# Shaping a minibinder against N-methylglutamate synthase subunit B

A tyrosine stands on a loop of the target, with small hydrophobic residues and charged side chains around it. The target is N-methylglutamate synthase subunit B from Actinomycetota, possibly a single domain, and the binder has 74 residues. Every structure and outcome here is computed rather than measured.

Target sequence: MAEVTLDADRLGIRGLNTALHAVPAGAHVRVLNPRGRHNLAVGLRERVTVDIAGPCGHYLGGLGARAEITVRGPVGRGVGENLMSGGIRVRGDAGSGAAAAARGGTIAISGDCDSGAGIALAGGTLAIAGNAGPYCGRAARSGVILVCGDAGPGLGDALVDAVIYVGGRIAGLGEGALAAEPDENDLTAAKLIAATCGFDHVNPENLTKVTSVRYRPRLLTGRRASGRPPVPGRLSAASA

Starting binder: MKELIKLLKEVIENPDATKEEILEVLKKVIREVKKDYPEDVVNVMISFVEEMDEEELMLKAELYYVFLKELEKE

The predicted pose of the binder on its target:
Amino acid sequence: MAEVTLDADRLGIRGLNTALHAVPAGAHVRVLNPRGRHNLAVGLRERVTVDIAGPCGHYLGGLGARAEITVRGPVGRGVGENLMSGGIRVRGDAGSGAAAAARGGTIAISGDCDSGAGIALAGGTLAIAGNAGPYCGRAARSGVILVCGDAGPGLGDALVDAVIYVGGRIAGLGEGALAAEPDENDLTAAKLIAATCGFDHVNPENLTKVTSVRYRPRLLTGRRASGRPPVPGRLSAASA
Amino acid sequence: MKELIKLLKEVIENPDATKEEILEVLKKVIREVKKDYPEDVVNVMISFVEEMDEEELMLKAELYYVFLKELEKE
Repeated sequence: MAEVTLDADRLGIRGLNTALHAVPAGAHVRVLNPRGRHNLAVGLRERVTVDIAGPCGHYLGGLGARAEITVRGPVGRGVGENLMSGGIRVRGDAGSGAAAAARGGTIAISGDCDSGAGIALAGGTLAIAGNAGPYCGRAARSGVILVCGDAGPGLGDALVDAVIYVGGRIAGLGEGALAAEPDENDLTAAKLIAATCGFDHVNPENLTKVTSVRYRPRLLTGRRASGRPPVPGRLSAASA
Repeated sequence: MKELIKLLKEVIENPDATKEEILEVLKKVIREVKKDYPEDVVNVMISFVEEMDEEELMLKAELYYVFLKELEKE
């Protein structure tokens, strides 16, 4: 098991990313002096653990798979954009577009997110311990978003099959979004997400579930069990 | 893929690249990388990119360049 320390001041962002891509699977990497640099730890495809000691800029951990990244500080726009698997933990606030278009994995933000958190989410989990700005979950196709705090206006605008849980107040729903009471499975899922992300302040009694008005669970989509009865039997003319 | 990597490198390395030139390359890359995504999701992503300023477009081009270079190694 390799343990490696990389210094972004010495390597620069290009050298740092090159070094991160060269470490063997299973390595533990500590990154010093990120200093708000952009595109840090992008495109990682191996199971490595990366601990970044300070603030990062835009697109931290983007296009990643398998890696587990922790940032000890805030990040800029687009954290975990297009994440495919693995995890990103931010010990601070995140800018706009957190987890944009992610397809899998988990992105956990200990602070607040700005606008567009979870935009176009296509799988995986985005968990926010604090507040989410406007348009959280906009156009999200699949996956789960947990907001432990308040959510801004436009929540779930153009939402498809993703599910959003909000523990605080919702300033306003976006077009096509519907708020409902969570069932027992929802409460279990939200608690599991919070526990996995190290968020222990979720109050299940206050949780709101937000889905598309046309929401269908993935396992039931396209099946007769999706609740659509067959067309009543008339003579065969109804089939023409 | 190699053509998209080449286009990305050209705009990244061109200090005179215009916003429009970077955007057109990014649109091609996004459509290829996300060809298995529903069209309406890709359209939303493209509309978001169309609102970015030149600096943010360049950062996103650099992100996709790294990603495609990693895919080329596989």

That tyrosine is the target's Y59. The binder's fourth helix lies across it and the target's V42, L63 and M84, while the third helix and preceding loop meet the target's A101, I119 and R141. Each step mutates the working design, the best so far, and is compared with it.

## 1. E56Q+K60D+F67M

Binder E56 and K60 form salt bridges with target R77 and E81, and F67 rests on target L63 and M84. What effect should we expect from E56Q+K60D+F67M?

Binding is expected to diminish, and no reliable pose emerges. Losing both charge pairs and an aromatic ring could all contribute.

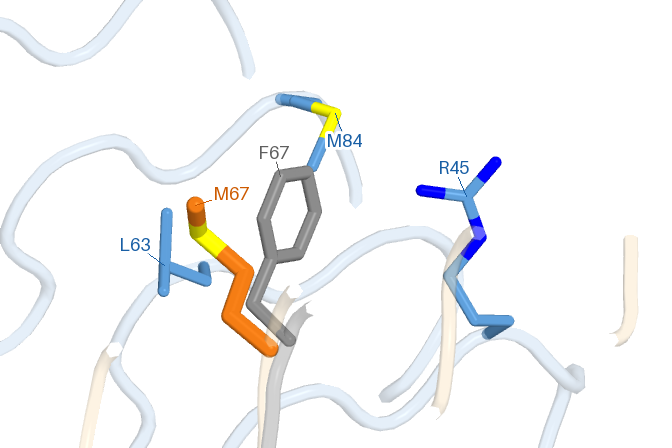
F67M overlaid on the earlier pose near target R45, L63 and M84, with the old side chain gray, the new one orange and target residues blue. These views use one predicted model apiece and draw its polar contacts as dashes; a bond that most other predictions lack is treated as absent in the text.

## 2. Y64M

On the same helix, Y64 lies against target L63 and hydrogen-bonds to target N82. Would Y64M make the complex more or less stable?

Less stable, the prediction says, with no dependable placement. Methionine probably cannot replace the ring's broad surface.

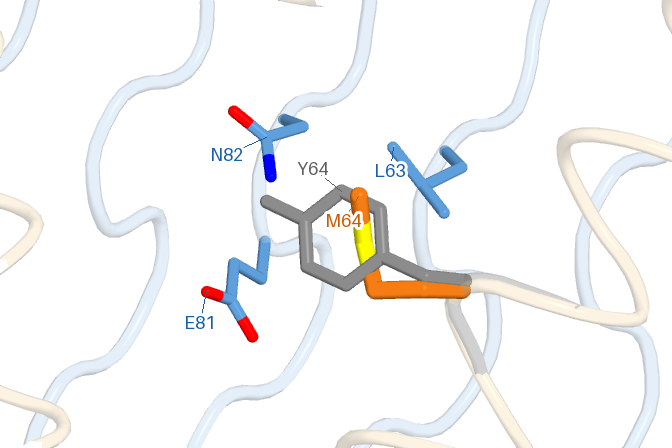
Y64M overlaid on the earlier pose beside target L63, E81 and N82.

## 3. K9N+I12V+E70P

K9 and I12, in the first helix, make no lasting target contact, while E70 touches and hydrogen-bonds to target H21. Might K9N+I12V+E70P bind more poorly?

No, it is predicted to bind better, and becomes the working design. P70 still touches H21, V12 grazes target R14, and binder E13 gains a salt bridge to R14. That bridge may help, though no single mutation can be credited.

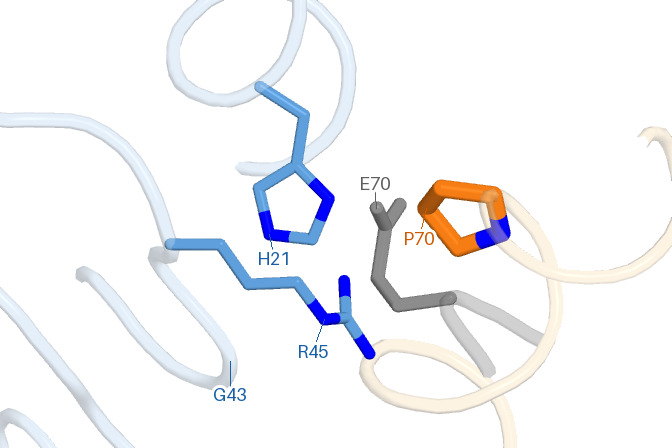
E70P with target H21, G43 and R45.

## 4. E13A+E51R+L59Y

Binder E13 pairs with target R14, E51 has no steady partner, and L59 nestles against target H38 and Y59. Is E13A+E51R+L59Y a stronger or weaker binder?

Weaker, by prediction, and its pose is uncertain. A tyrosine may crowd the leucine's niche, but the other mutations cloud that reading.

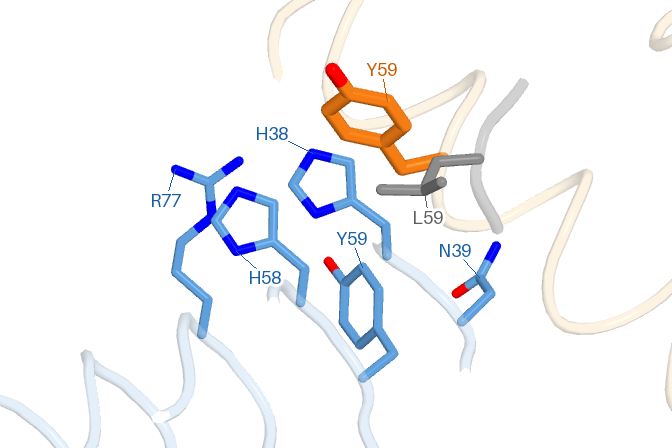
Binder L59Y among target H38, N39, H58, Y59 and R77.

## 5. F67N

Binder F67 now covers target G43, R45, L63 and M84. What should F67N do to binding?

It is expected to diminish binding sharply, leaving no trustworthy pose. A small polar amide is probably a poor cover for leucine and methionine.

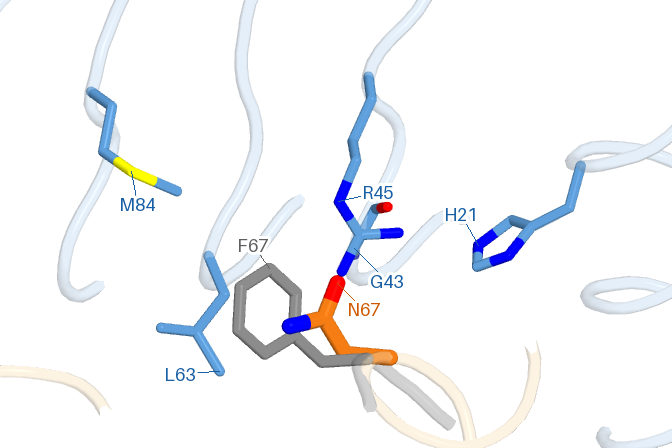
F67N overlaid on the earlier pose near target H21, G43, R45, L63 and M84.

## 6. L63M

The binder's own L63 sits mid-interface, against target V42, Y59 and L63. Would L63M leave the complex more or less stable?

Much more stable in the model, so we keep it. The partners are unchanged and do not explain the gain, though a flexible, unbranched methionine may fit between them more closely.

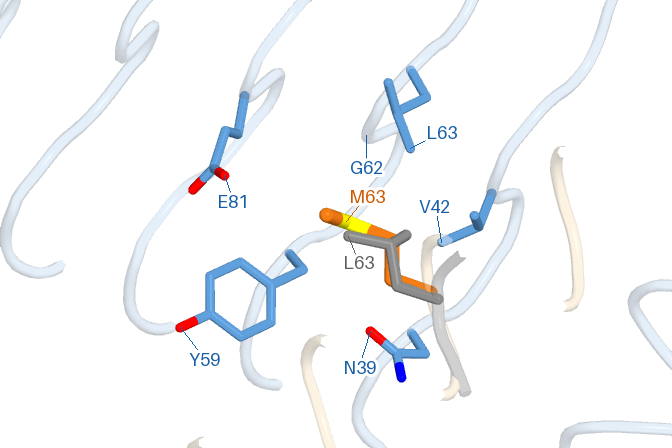
Binder L63M among target N39, V42, Y59, G62, L63 and E81.

## 7. K34F+L59A+E62K

Binder K34 hydrogen-bonds to target N82, L59 meets target H38 and Y59, and E62 now pairs with target R14. Might K34F+L59A+E62K bind more poorly?

Yes, far poorer binding is expected, with no settled pose. Plausibly the phenylalanine forfeits a hydrogen bond, the alanine leaves a gap and the lysine repels R14.

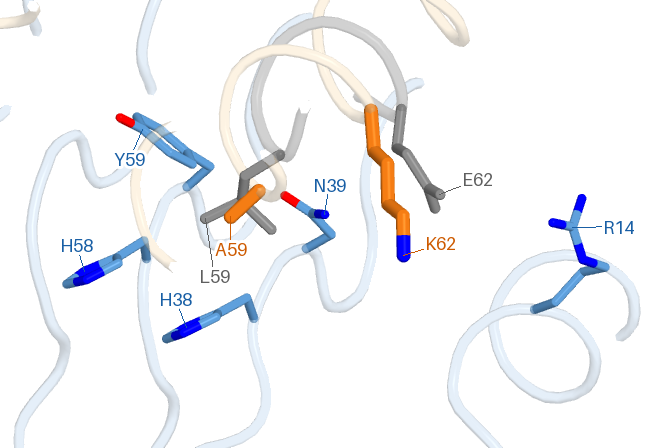
L59A+E62K with target R14, H38, N39, H58 and Y59.

## 8. E56W+K60D+Y64E

Binder E56 and K60 still pair with target R77 and E81, and Y64 contacts target L63 and N82. Is E56W+K60D+Y64E stronger or weaker?

It is predicted to be much weaker and cannot be placed reliably. As in step 1, both charge pairs go, and here two new acids would lie near E81, probably repelling it.

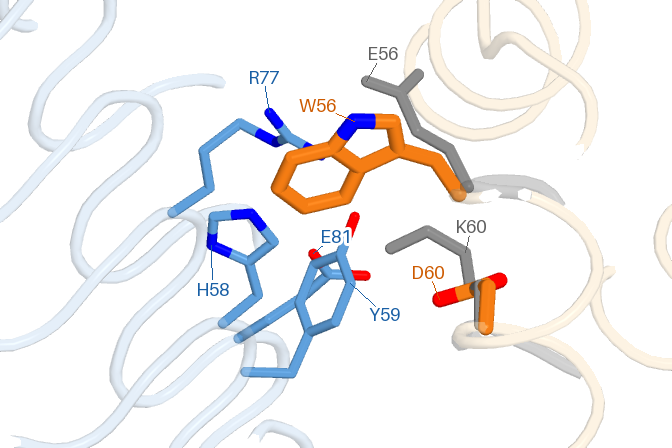
E56W+K60D overlaid on the earlier pose near target H58, Y59, R77 and E81.

## 9. E62Y

Binder E62 forms a salt bridge with target R14. What effect do we expect from E62Y?

Essentially none on predicted binding, so E62 stays. The tyrosine leans on target R14 and N39 and hydrogen-bonds to target N17, while binder Y64 loses its bond to N82. Gains and losses seem to cancel.

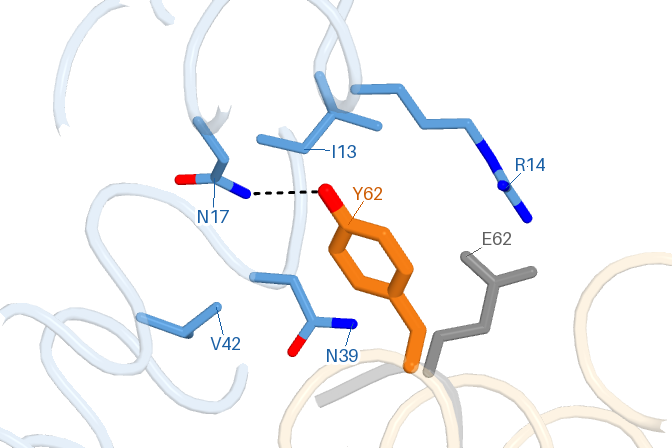
E62Y with target I13, R14, N17, N39 and V42.

## 10. Y64V

Binder Y64 rests on target L63 and bonds to target N82. Would the complex be more or less stable with Y64V?

Far less stable, as modelled. Valine scarcely reaches L63, and binder K34 ends up near the like charge of target R103. Together with step 2, this suggests the position needs a large ring.

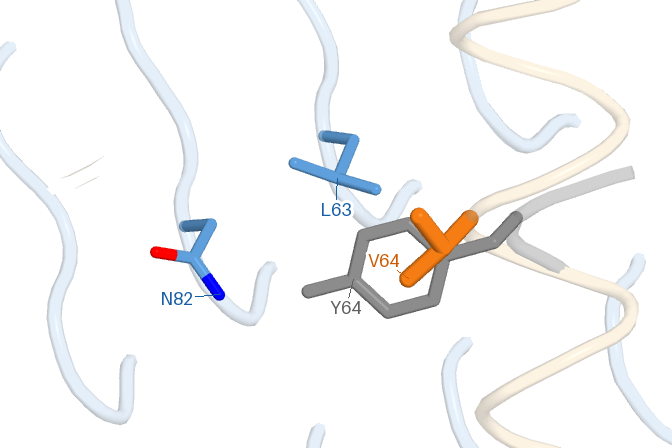
Y64V beside target L63 and N82.

## 11. L59I

Binder L59 touches target H38 and Y59, and its backbone hydrogen-bonds to target N39. Might L59I bind more poorly?

No, better binding is predicted, and it is carried forward. Isoleucine keeps those contacts and adds target H58, perhaps because its branching suits the niche. Binder E62 and Y65 also settle against target R14. Y64 loses its bond to N82, so that bond appears dispensable.

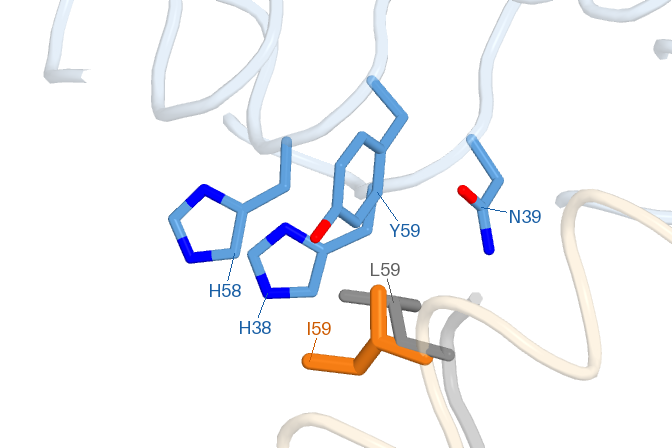
L59I among target H38, N39, H58 and Y59.

## 12. V12I+M63L+V66K

Binder V12 brushes target R14, M63 lies among target V42, Y59 and L63, and V66 touches target N17 and V42. Is V12I+M63L+V66K stronger or weaker?

Much weaker in the prediction, with no credible pose. It undoes step 6 and would also press a charge against hydrophobic V42, either of which could be costly.

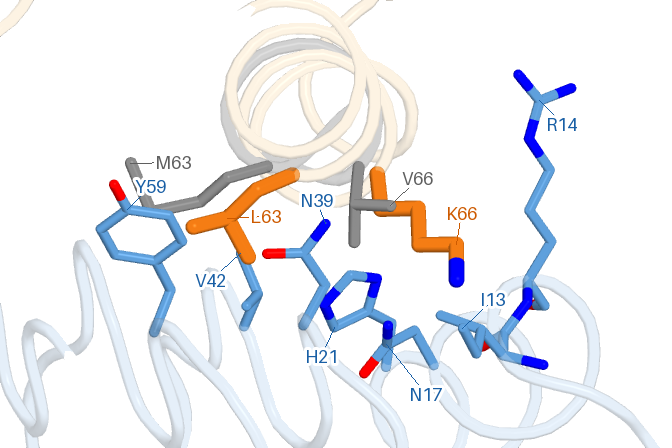
M63L+V66K overlaid on the earlier pose near target I13, R14, N17, H21, N39, V42 and Y59.

## 13. E13Q

Binder E13 makes a salt bridge with target R14. How should E13Q affect binding?

No real change is expected, and E13 stays. Glutamine only skims R14, but binder N9 gains a hydrogen bond to it, which may compensate.

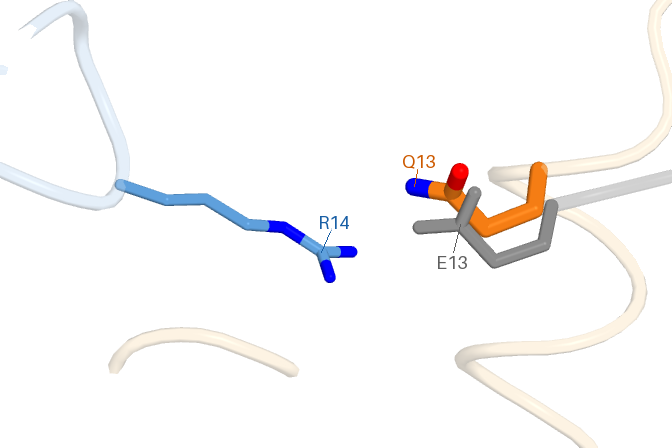
E13Q beside target R14.

## 14. P38S+D40E+F67Y

Binder P38 rests against target R141, D40 pairs with the same arginine, and F67 covers target L63 and M84. Would P38S+D40E+F67Y make the complex more or less stable?

More stable, by computation, and we keep all three. S38 adds a hydrogen bond to R141, E40 retains the salt bridge and Y67 preserves the ring's packing. The new bond is a plausible cause, but it is not tested alone.

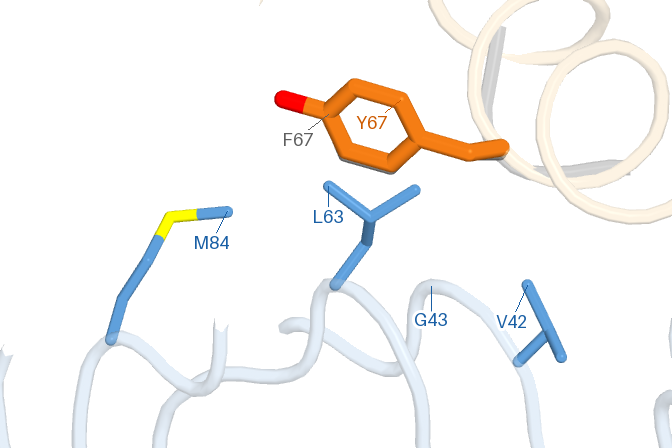
F67Y with target V42, G43, L63 and M84.

## 15. Y64F+V66I+K69D

Binder Y64 touches target L63, V66 touches target N17 and V42, and K69 has no lasting partner. Might Y64F+V66I+K69D bind more poorly?

Yes, poorer binding is expected, so the working design stands. The mutated positions keep their partners, yet distant binder S38 loses contact with target R141. The binder may shift slightly, but the contacts do not reveal which mutation is responsible.

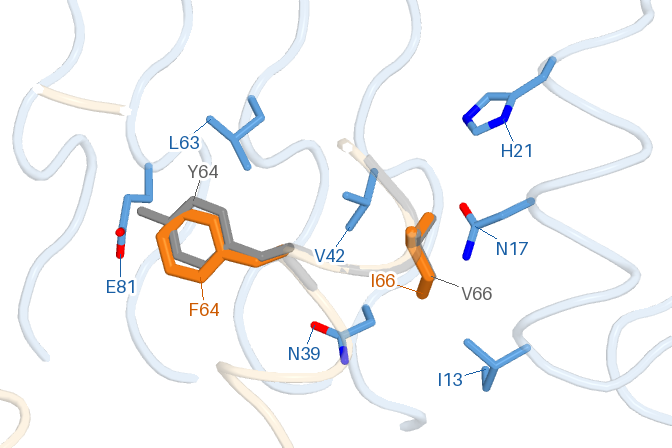
Y64F+V66I with target I13, N17, H21, N39, V42, L63 and E81.

## What the target wants

The best design comes from step 14 and carries K9N+I12V+P38S+D40E+L59I+L63M+F67Y+E70P. It is predicted to bind far better than the start, with a confidently modelled interface.

Final binder: MKELIKLLNEVVENPDATKEEILEVLKKVIREVKKDYSEEVVNVMISFVEEMDEEELMIKAEMYYVYLKPLEKE

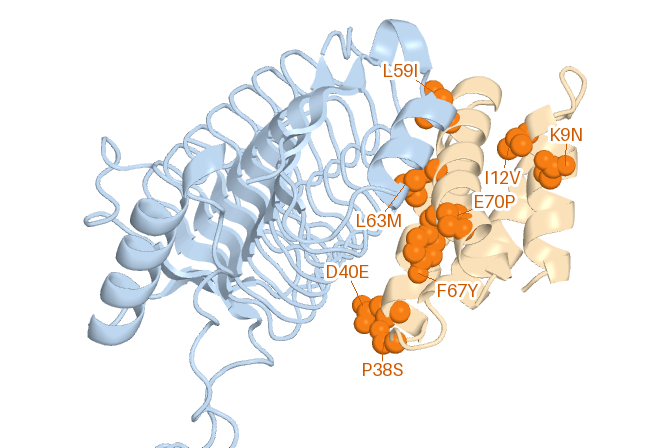
The final complex, with the target pale blue, the binder pale orange and side chains that differ from the start as orange spheres.

The predictions favor a hydrophobic face on the binder's fourth helix: isoleucine at 59 against target H38, H58 and Y59, methionine at 63 between target V42, Y59 and L63, and aromatic rings at 64 and 67 over target L63 and M84. Tyrosine serves at both, and valine suits 66.

Around that core, they favor complementary polar residues: binder E56 for target R77, K60 for target E81, and S38 and E40 for target R141, although these are only tested in groups. Target R14 is more tolerant, accepting glutamine at binder position 13 or tyrosine at 62.

The clearest things to avoid are losing the ring at 64 or 67 and returning to leucine at 63. Combined mutations also argue, less firmly, against placing like charges opposite the target's, putting lysine at 66, or making position 59 much larger or smaller.